The target is an ATP-binding protein from Bacillota, and the sequence used here may be just one domain of it. The site is made almost entirely of loops, with a small contribution from a helix, and the binder is a 71-residue miniprotein. All structures and binding effects described here are computed predictions and may be mistaken.

Target sequence: MFYDEITQLIATHREDDWWDFKQEHHNDKAELVHDILCMANNRARRDSYIIFGVEDNTFSILGVENDERRRNQQNIVDILRNISFAGGVRPRIEVQTIIIDSHEIDVLIIKDSFETPFYLEREYRDKLVKNEKSELYGKIVRPYHIYTRVVGKNTAVH

Starting binder: QKIKLTPEDEKKVNKALKELEKEGYKIKDARLVGNSNFSRLSEDVWIAKRGNHIFIILPSGLQVHLRIKKQ

The predicted pose of the binder on its target:
């Protein structure tokens, strides 16, 4: 069931409001938090997926078995637990690993919730991602800002 | 540097403000915030509420952040 759903999503060769493909896990924790917030605040009315180990241009299955940046469910829960979510209400997530074509695929599941909107009361930046010369080295997740996801279906209208 | 609403977005914001006023919300202040560089188009206008904060999220990705005065 879950394996079939993920393989069918890969076979579409597209993304939508509630699923996204990434070749590898995030390096910058603020980029991870941003992407979780986008999914948690989407309007799809269902569980959402960030699928690691799939290249987002070709949809090639590359896997995360050798990904140096790989995070498990507890790692991500711990990141979220330390962030200043408004009202103390944070997105619920799960991580499931499946095997496709002999590759490990990690699926970060952002659970559907009636507790939207999710947002931060203080800015978040990954302190391990250092600014060396410019502001471009680290992402900032802004406080009191609703990050959401809408993949424009009207972009294909001619 | 100032983010400016189009006339179309301003109309949508004014409509949302009227609906919030009808529901009894008393707005303390409002600020316009830009979408991030990684923003995507929203669907229709989303009025998102938590506590004394309300966000009017426009299809363009711009947001009006309202603080609510509660008696």
């Amino acid at each position: 069931m879950f394996y079939d759903e993920i393989t069918q999503l890969i076979a579409t060769h597209r993304e939508d409001d509630w699923w996204d493909f990434k070749q590898e896990h995030h390096n910058d924790k603020a980029e991870l938090v941003h992407d979780i917030l986008c999914m948690a605040n989407n309007r799809a009315r269902r569980d959402s997926y960030i699928i690691f180990g799939v290249e987002d241009n070709t949809f090639s299955i590359l896997g995360v078995e050798n990904d140096e940046r790989r995070r498990n469910q507890q790692n991500i829960v711990d990141i979220l637990r330390n962030i200043s979510f408004a009202g103390g209400v944070r997105p619920r997530i799960e991580v499931q690993t499946i095997i496709i074509d002999s590759h490990e695929i990690d699926v970060l599941i952002i659970k559907d919730s009636f507790e939207t909107p999710f947002y931060l009361e203080r800015e978040y930046r990954d302190k391990l991602v250092k600014n060396e010369k410019s502001e471009l080295y680290g992402k900032i997740v802004r406080p009191y800002h609703i990050y959401t996801r809408v993949v424009g279906k009207n972009t294909a209208v001619h | 540097q100032k983010i400016k609403l189009t006339p179309e977005d301003e109309k949508k914001v004014n409509k949302a403000l009227k609906e919030l006023e009808k529901e009894g919300y008393k707005i303390k202040d409002a600020r316009l915030v830009g979408n991030s560089n990684f923003s995507r188009l929203s669907e229709d206008v989303w009025i998102a509420k938590r506590g004394n904060h309300i966000f009017i999220i426009l299809p363009s990705g711009l947001q009006v952040h309202l603080r609510i005065k509660k008696q």

The starting binder lays strand residues against the target's loops. Its W46 lies among target N41, R43, T116, P117 and I146, its R50 reaches toward A86, V89 and Y119, and several neighbors cover target Y144 and I146. Each mutant is made from the best design so far, called the template, and compared with it. Changes always refer to the binder.

The first mutant combines R31I and S36H. Binder R31, on the first strand, hydrogen-bonds to the backbone of target Y144, while S36, in a loop, only grazes R142 and H145. The pair is predicted to be very harmful. I31 finds no steady partner, and H36 meets target R45 and F114 and hydrogen-bonds to D112 and the S113 backbone. The binder shifts, with G34 losing its bond to target R142 and W46 leaving T116 and P117. The new contacts apparently do not repay those losses.

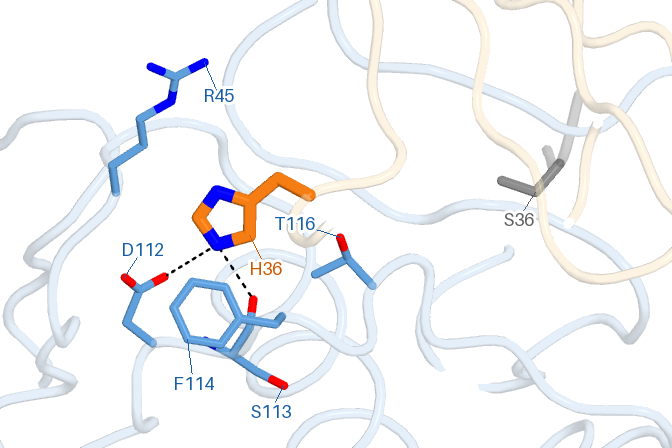
S36H near target R45, D112, S113 and F114, with the old side chain gray, the new one orange and target residues blue. Dashes in these pictures mark polar contacts in a single prediction; only those that persist from model to model count as bonds in the text.

Next comes R50M alone. From the second strand, the arginine rests against target A86, V89, P117 and Y119 and hydrogen-bonds to the backbones of E115 and P117. This change is predicted to be severely harmful, and the binder has no reliable placement. Methionine is long and flexible but cannot donate side-chain hydrogen bonds, so the loss of those backbone links is a likely cause.

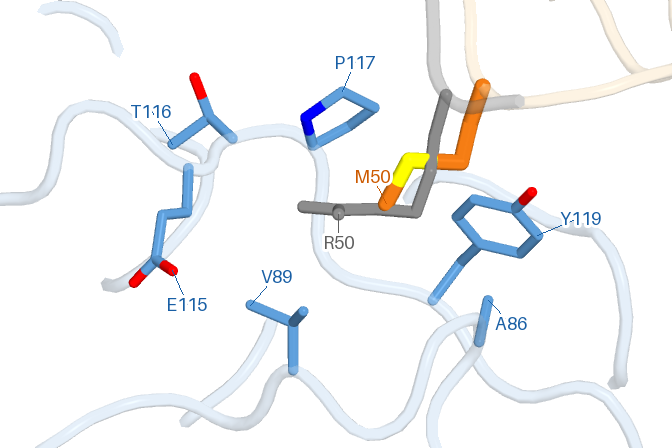
R50M with target A86, V89, E115, P117 and Y119.

I57Y replaces an isoleucine on the third strand that sits against target I146. It is predicted to do great harm. No convincing complex forms, perhaps because a long, rigid aromatic ring does not fit where a compact aliphatic side chain did.

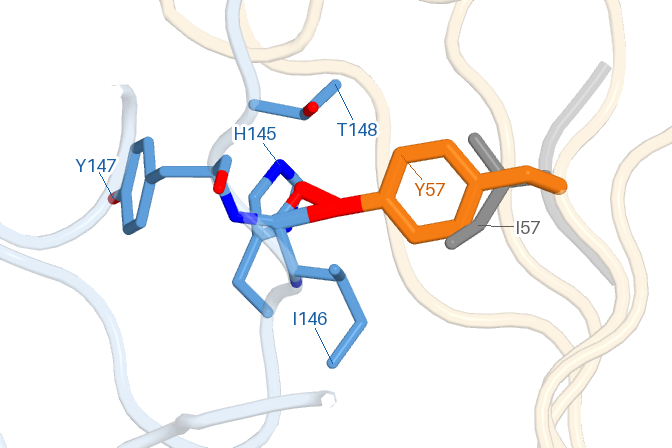
I57Y beside target H145, I146, Y147 and T148.

G34L and Q63L are tried together. The backbone of binder G34, in a loop, bonds to target R142, and Q63, on the fourth strand, both touches I146 and hydrogen-bonds to its backbone. The mutant is predicted to be very harmful, with no dependable binding position. Leucine cannot make the glutamine's hydrogen bond, and it also restricts a loop more than glycine does, so either change could be responsible.

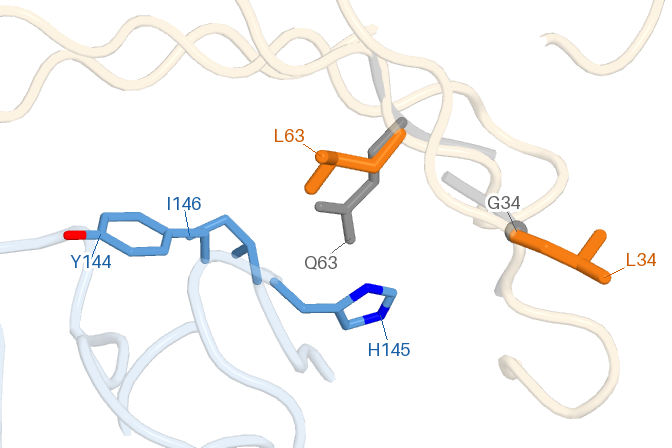
Q63L and G34L near target Y144, H145 and I146.

F38I and L41A both lie in a binder loop, where F38 has no lasting contact and L41 just brushes target V150. Together they are predicted to be helpful, and this mutant becomes the template. I38 now touches target T148, A41 has no steady partner, and binder R50 stops packing against P117 while keeping its hydrogen bonds. Smaller side chains may let the loop settle more comfortably, but the two contributions cannot be separated.

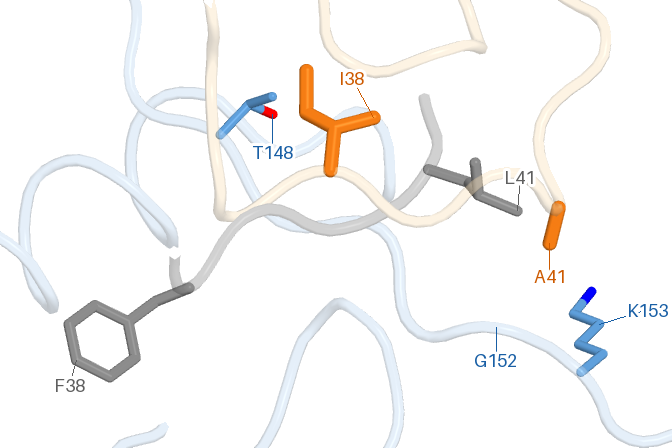
F38I and L41A near target T148, G152 and K153.

The next mutant pairs R50Y with F55L. Binder R50 still bonds to the backbones of target E115 and P117, and F55, on the third strand, lies against Y119, Y144 and I146. The combination is predicted to be highly harmful, leaving the binder's position uncertain. Tyrosine probably cannot reproduce arginine's bonding pattern, and leucine offers less surface to the target's tyrosines than a phenyl ring does.

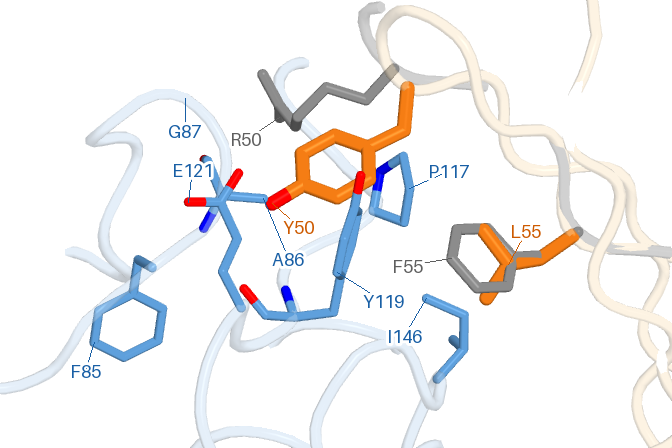
R50Y and F55L among target A86, P117, Y119 and I146.

E43W changes a loop glutamate that has no consistent contact with the target. It is predicted to be helpful and is carried into the template. The binder's new tryptophan lies against the target's R43 and V150. A broad indole ring suits both an arginine's flat, charged end and a valine's methyl groups, so the gain plausibly comes from covering this extra surface.

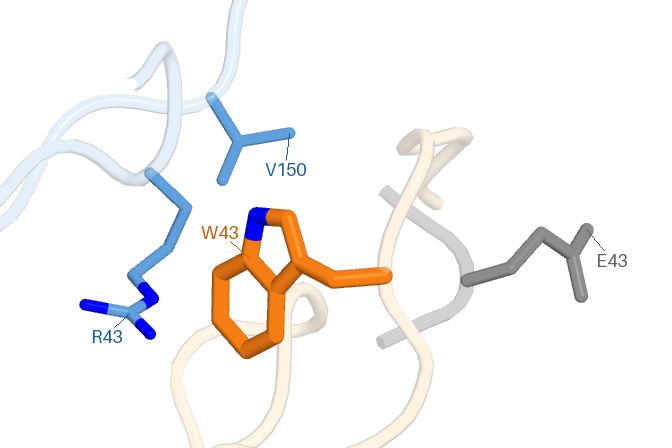
Binder change E43W with target R43 and V150.

V33Q and R40E follow. Binder V33, on the first strand, skims target H145, and loop residue R40 by now only brushes V150, G152 and N154. The pair is predicted to be helpful, and the template takes both changes. Q33 hydrogen-bonds to the backbone of target Y144 as binder R31 gives up that role. E40 lies against target K153, and binder W46 gains contact with T148. An acid should suit a neighboring lysine better than arginine does, although neither change is tested alone.

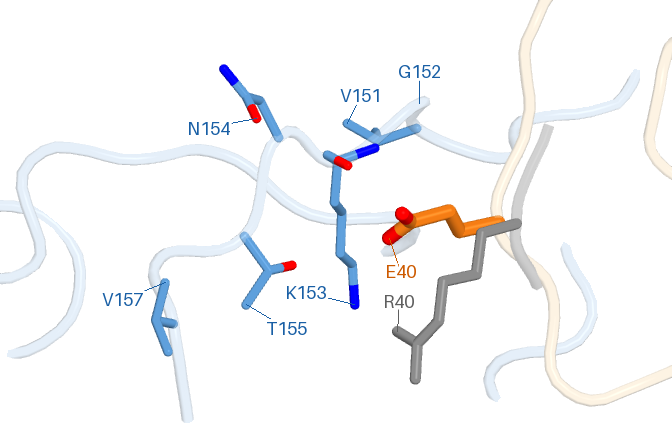
R40E beside target V151, G152, K153 and N154.

Q33R is then combined with P59Y. Binder Q33 holds the backbone of target Y144, and P59, in a loop, is at the fringe of V150. This mutant is predicted to be strongly harmful. R33 keeps the hydrogen bond and also packs against Y144, while Y59 makes no steady contact. Binder I38 touches target T148 as W46 loses it, and S39 trades packing on V150 for a bond to its backbone. These contacts do not explain so large a drop, though removing proline may loosen its loop.

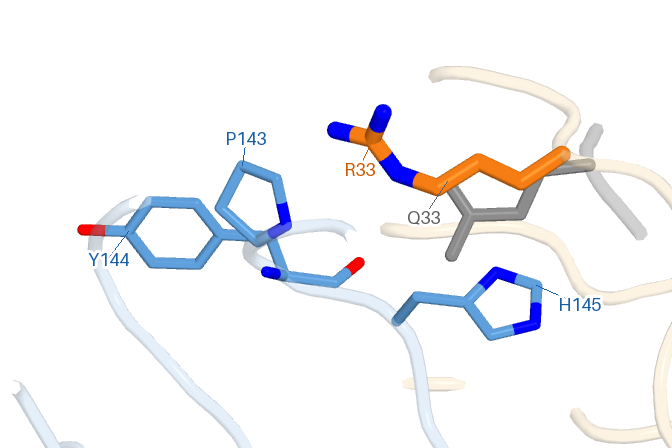
Q33R with target P143, Y144 and H145.

Another mutant carries W46D and H65G. Binder W46, on the second strand, spans target N41, R43, T116, P117, I146 and T148, and H65, on the fourth, leans on Y144. The pair is predicted to be very harmful, and no credible complex emerges. Aspartate puts a small charged group where a large ring was, and glycine removes a side chain while favoring strands poorly. Both packing and fold may suffer.

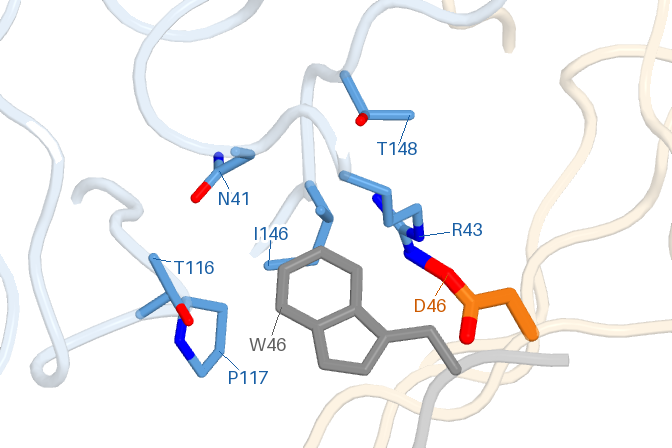
W46D amid target N41, R43, T116, P117, I146 and T148.

A48E and P59S alter a second-strand alanine that touches target P117 and the proline near V150. They are predicted to be markedly harmful. E48 still meets P117, and S59 has no stable partner. Binder Q33 gains contact with target H145 and N37 with the V150 backbone, but S39 leaves V150 and W46 loses N41 and T116. The longer, charged side chain at 48 may be displacing the nearby tryptophan.

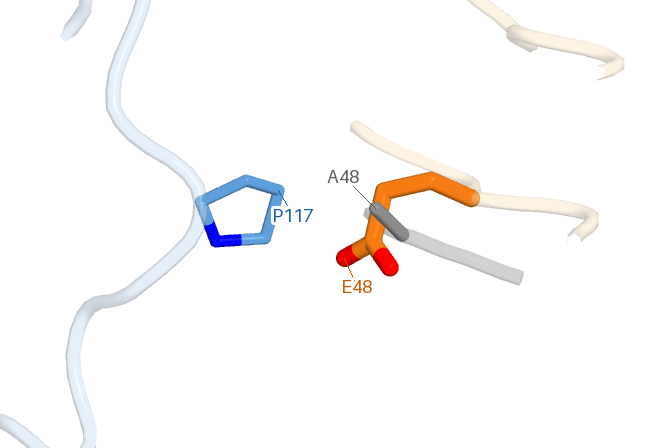
A48E next to target P117.

W43E, paired with Q63I, restores the original glutamate. The binder's W43 covers the target's R43 and V150, while Q63 grips the I146 backbone. The mutant is predicted to be severely harmful and cannot be placed with confidence. Earlier templates docked with glutamate at 43, so suspicion for that failure falls more on isoleucine, which cannot make the hydrogen bond of Q63.

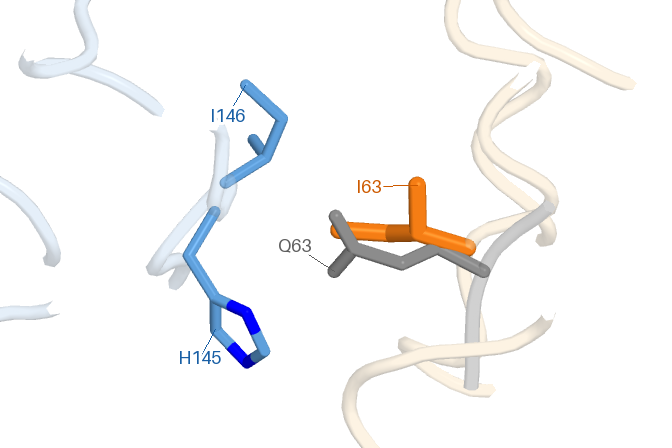
Q63I beside target H145 and I146.

H53S and F55V both sit on the third strand, where H53 touches target Y144 and F55 touches Y119, Y144 and I146. They are predicted to do serious harm, and no well-defined complex results. Replacing both rings with short side chains probably leaves the target's tyrosines poorly covered.

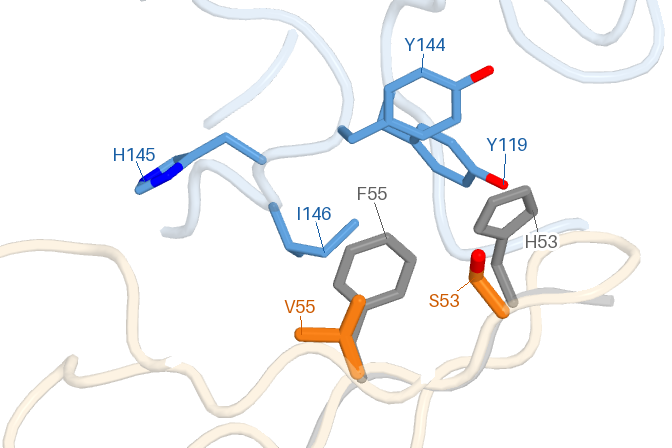
F55V and H53S near target Y119, Y144 and I146.

W46V and H65L revisit the binder tryptophan that stretches from target N41 to T148 and the histidine on Y144. The pair is predicted to be very harmful. V46 reaches only target R43, L65 hardly meets Y144, and binder I38 replaces S39 against V150. Both new residues are hydrophobic, which suggests that size and shape matter here beyond greasiness.

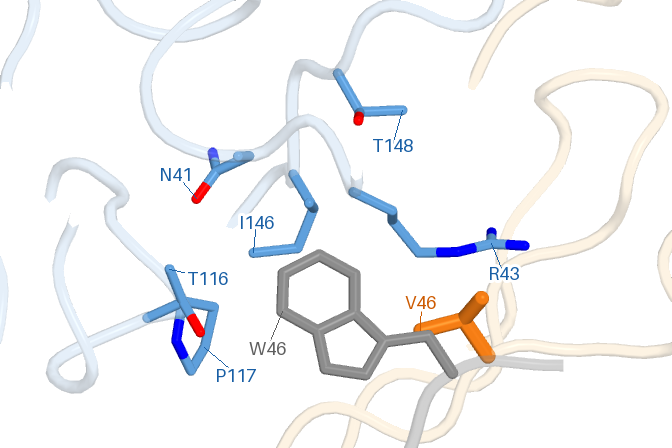
W46V with target N41, R43, T116, P117, I146 and T148.

E40Q and R50I change the binder glutamate beside target K153 and the arginine bonded to the E115 and P117 backbones. This mutant is predicted to be highly harmful. Q40 only skims V150 and K153, and I50 touches P117 and Y119 but loses A86, V89 and the hydrogen bonds. The loss of charge at 40 may contribute, but the result also fits R50M, where removing the arginine was costly by itself.

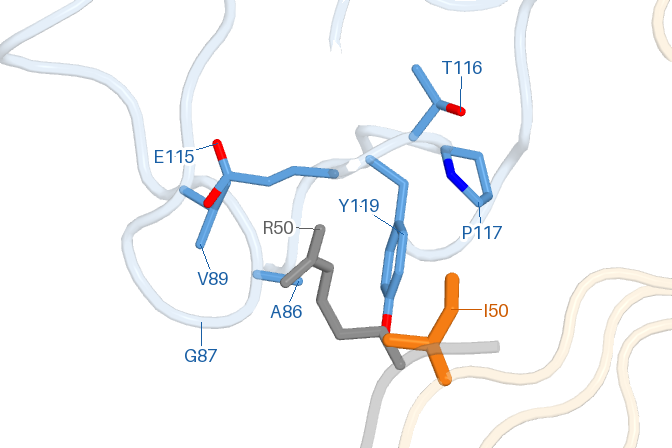
R50I among target A86, V89, E115, P117 and Y119.

A48E returns, now with I57L. In the template, A48 touches target P117 and I57 touches I146. The combination is predicted to be strongly harmful. E48 reaches both P117 and I146, and L57 keeps I146, but the binder moves. Its Q33, N37 and I38 pick up target H145, V150 and T148, respectively, while S39 loses V150 and W46 again loses N41 and T116. Seeing the same losses in both A48E mutants strengthens the inference that glutamate crowds this spot.

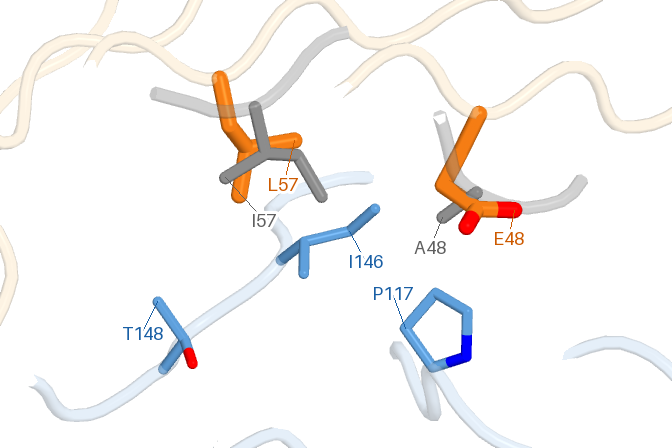
A48E and I57L with target P117, I146 and T148.

H53D and Q63M replace the binder histidine against target Y144 and the glutamine bonded to the I146 backbone. They are predicted to be very harmful, with no trustworthy placement. Aspartate has no ring to offer Y144, and methionine, like leucine and isoleucine, lacks glutamine's amide. That shared lack is suggestive, although every change at 63 has come with another change.

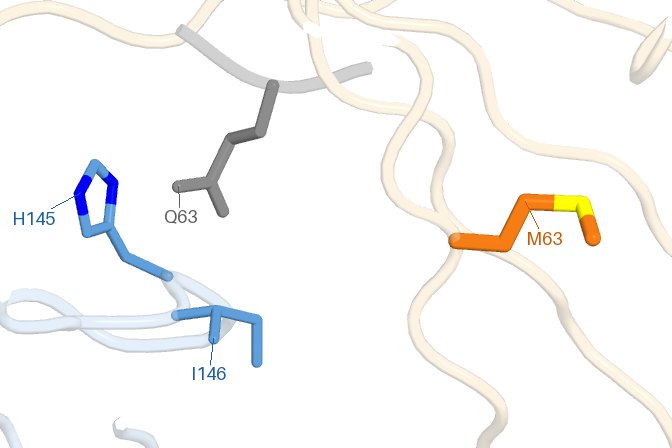
Q63M near target H145 and I146.

A41G and H65Q involve a loop alanine at the edge of target V150 and the histidine resting on Y144. The pair is predicted to do great harm. G41 still brushes V150, Q65 still meets Y144, and binder G34 regains its bond to R142, but W46 slips off T116 and P117. Glycine may loosen the loop, or glutamine may support the binder less well than a ring; the contacts do not say which.

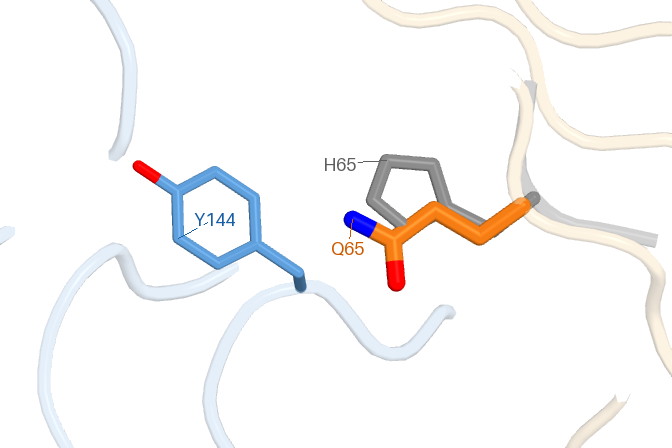
H65Q against target Y144.

The best design overall is the template carrying V33Q, F38I, R40E, L41A and E43W. It is predicted to bind much better than the starting binder, and its interface is modelled with confidence.

Final binder: QKIKLTPEDEKKVNKALKELEKEGYKIKDARLQGNSNISEASWDVWIAKRGNHIFIILPSGLQVHLRIKKQ

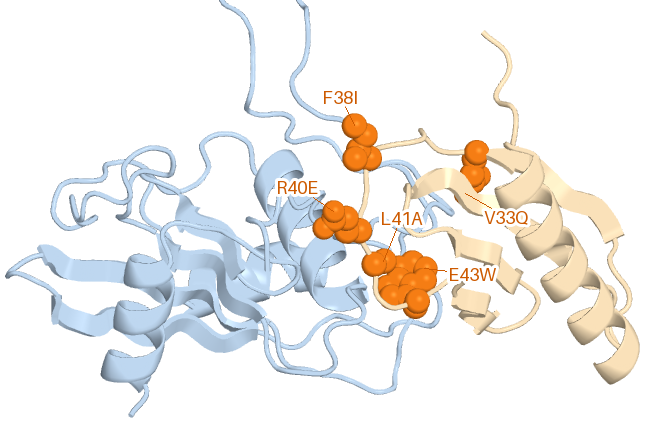
The final complex, with the target pale blue, the binder pale orange and side chains that differ from the start as orange spheres.

For this target, the predictions favor keeping the binder's central strands intact. Position 50 calls for an arginine that can lie along target A86, V89 and Y119 while bonding to the E115 and P117 backbones, and position 57 for a compact hydrophobic residue on I146. Mostly from paired changes, they also favor tryptophan at 46, a small residue at 48 against P117, phenylalanine at 55, histidine rings at 53 and 65 against Y144, and glutamine at 63 for the I146 backbone.

The predicted gains come from the edge of that core. They include tryptophan at binder position 43 over the target's R43 and V150 and, less certainly, glutamine at 33 for the Y144 backbone, glutamate at 40 beside K153, and smaller residues at 38 and 41, although I38 keeps no steady contact in the final model. The predictions argue against shrinking the central rings, adding bulk at 48 or 57, swapping the backbone-bonding side chains for hydrophobic ones, and accepting new contacts that pull W46 out of its seat.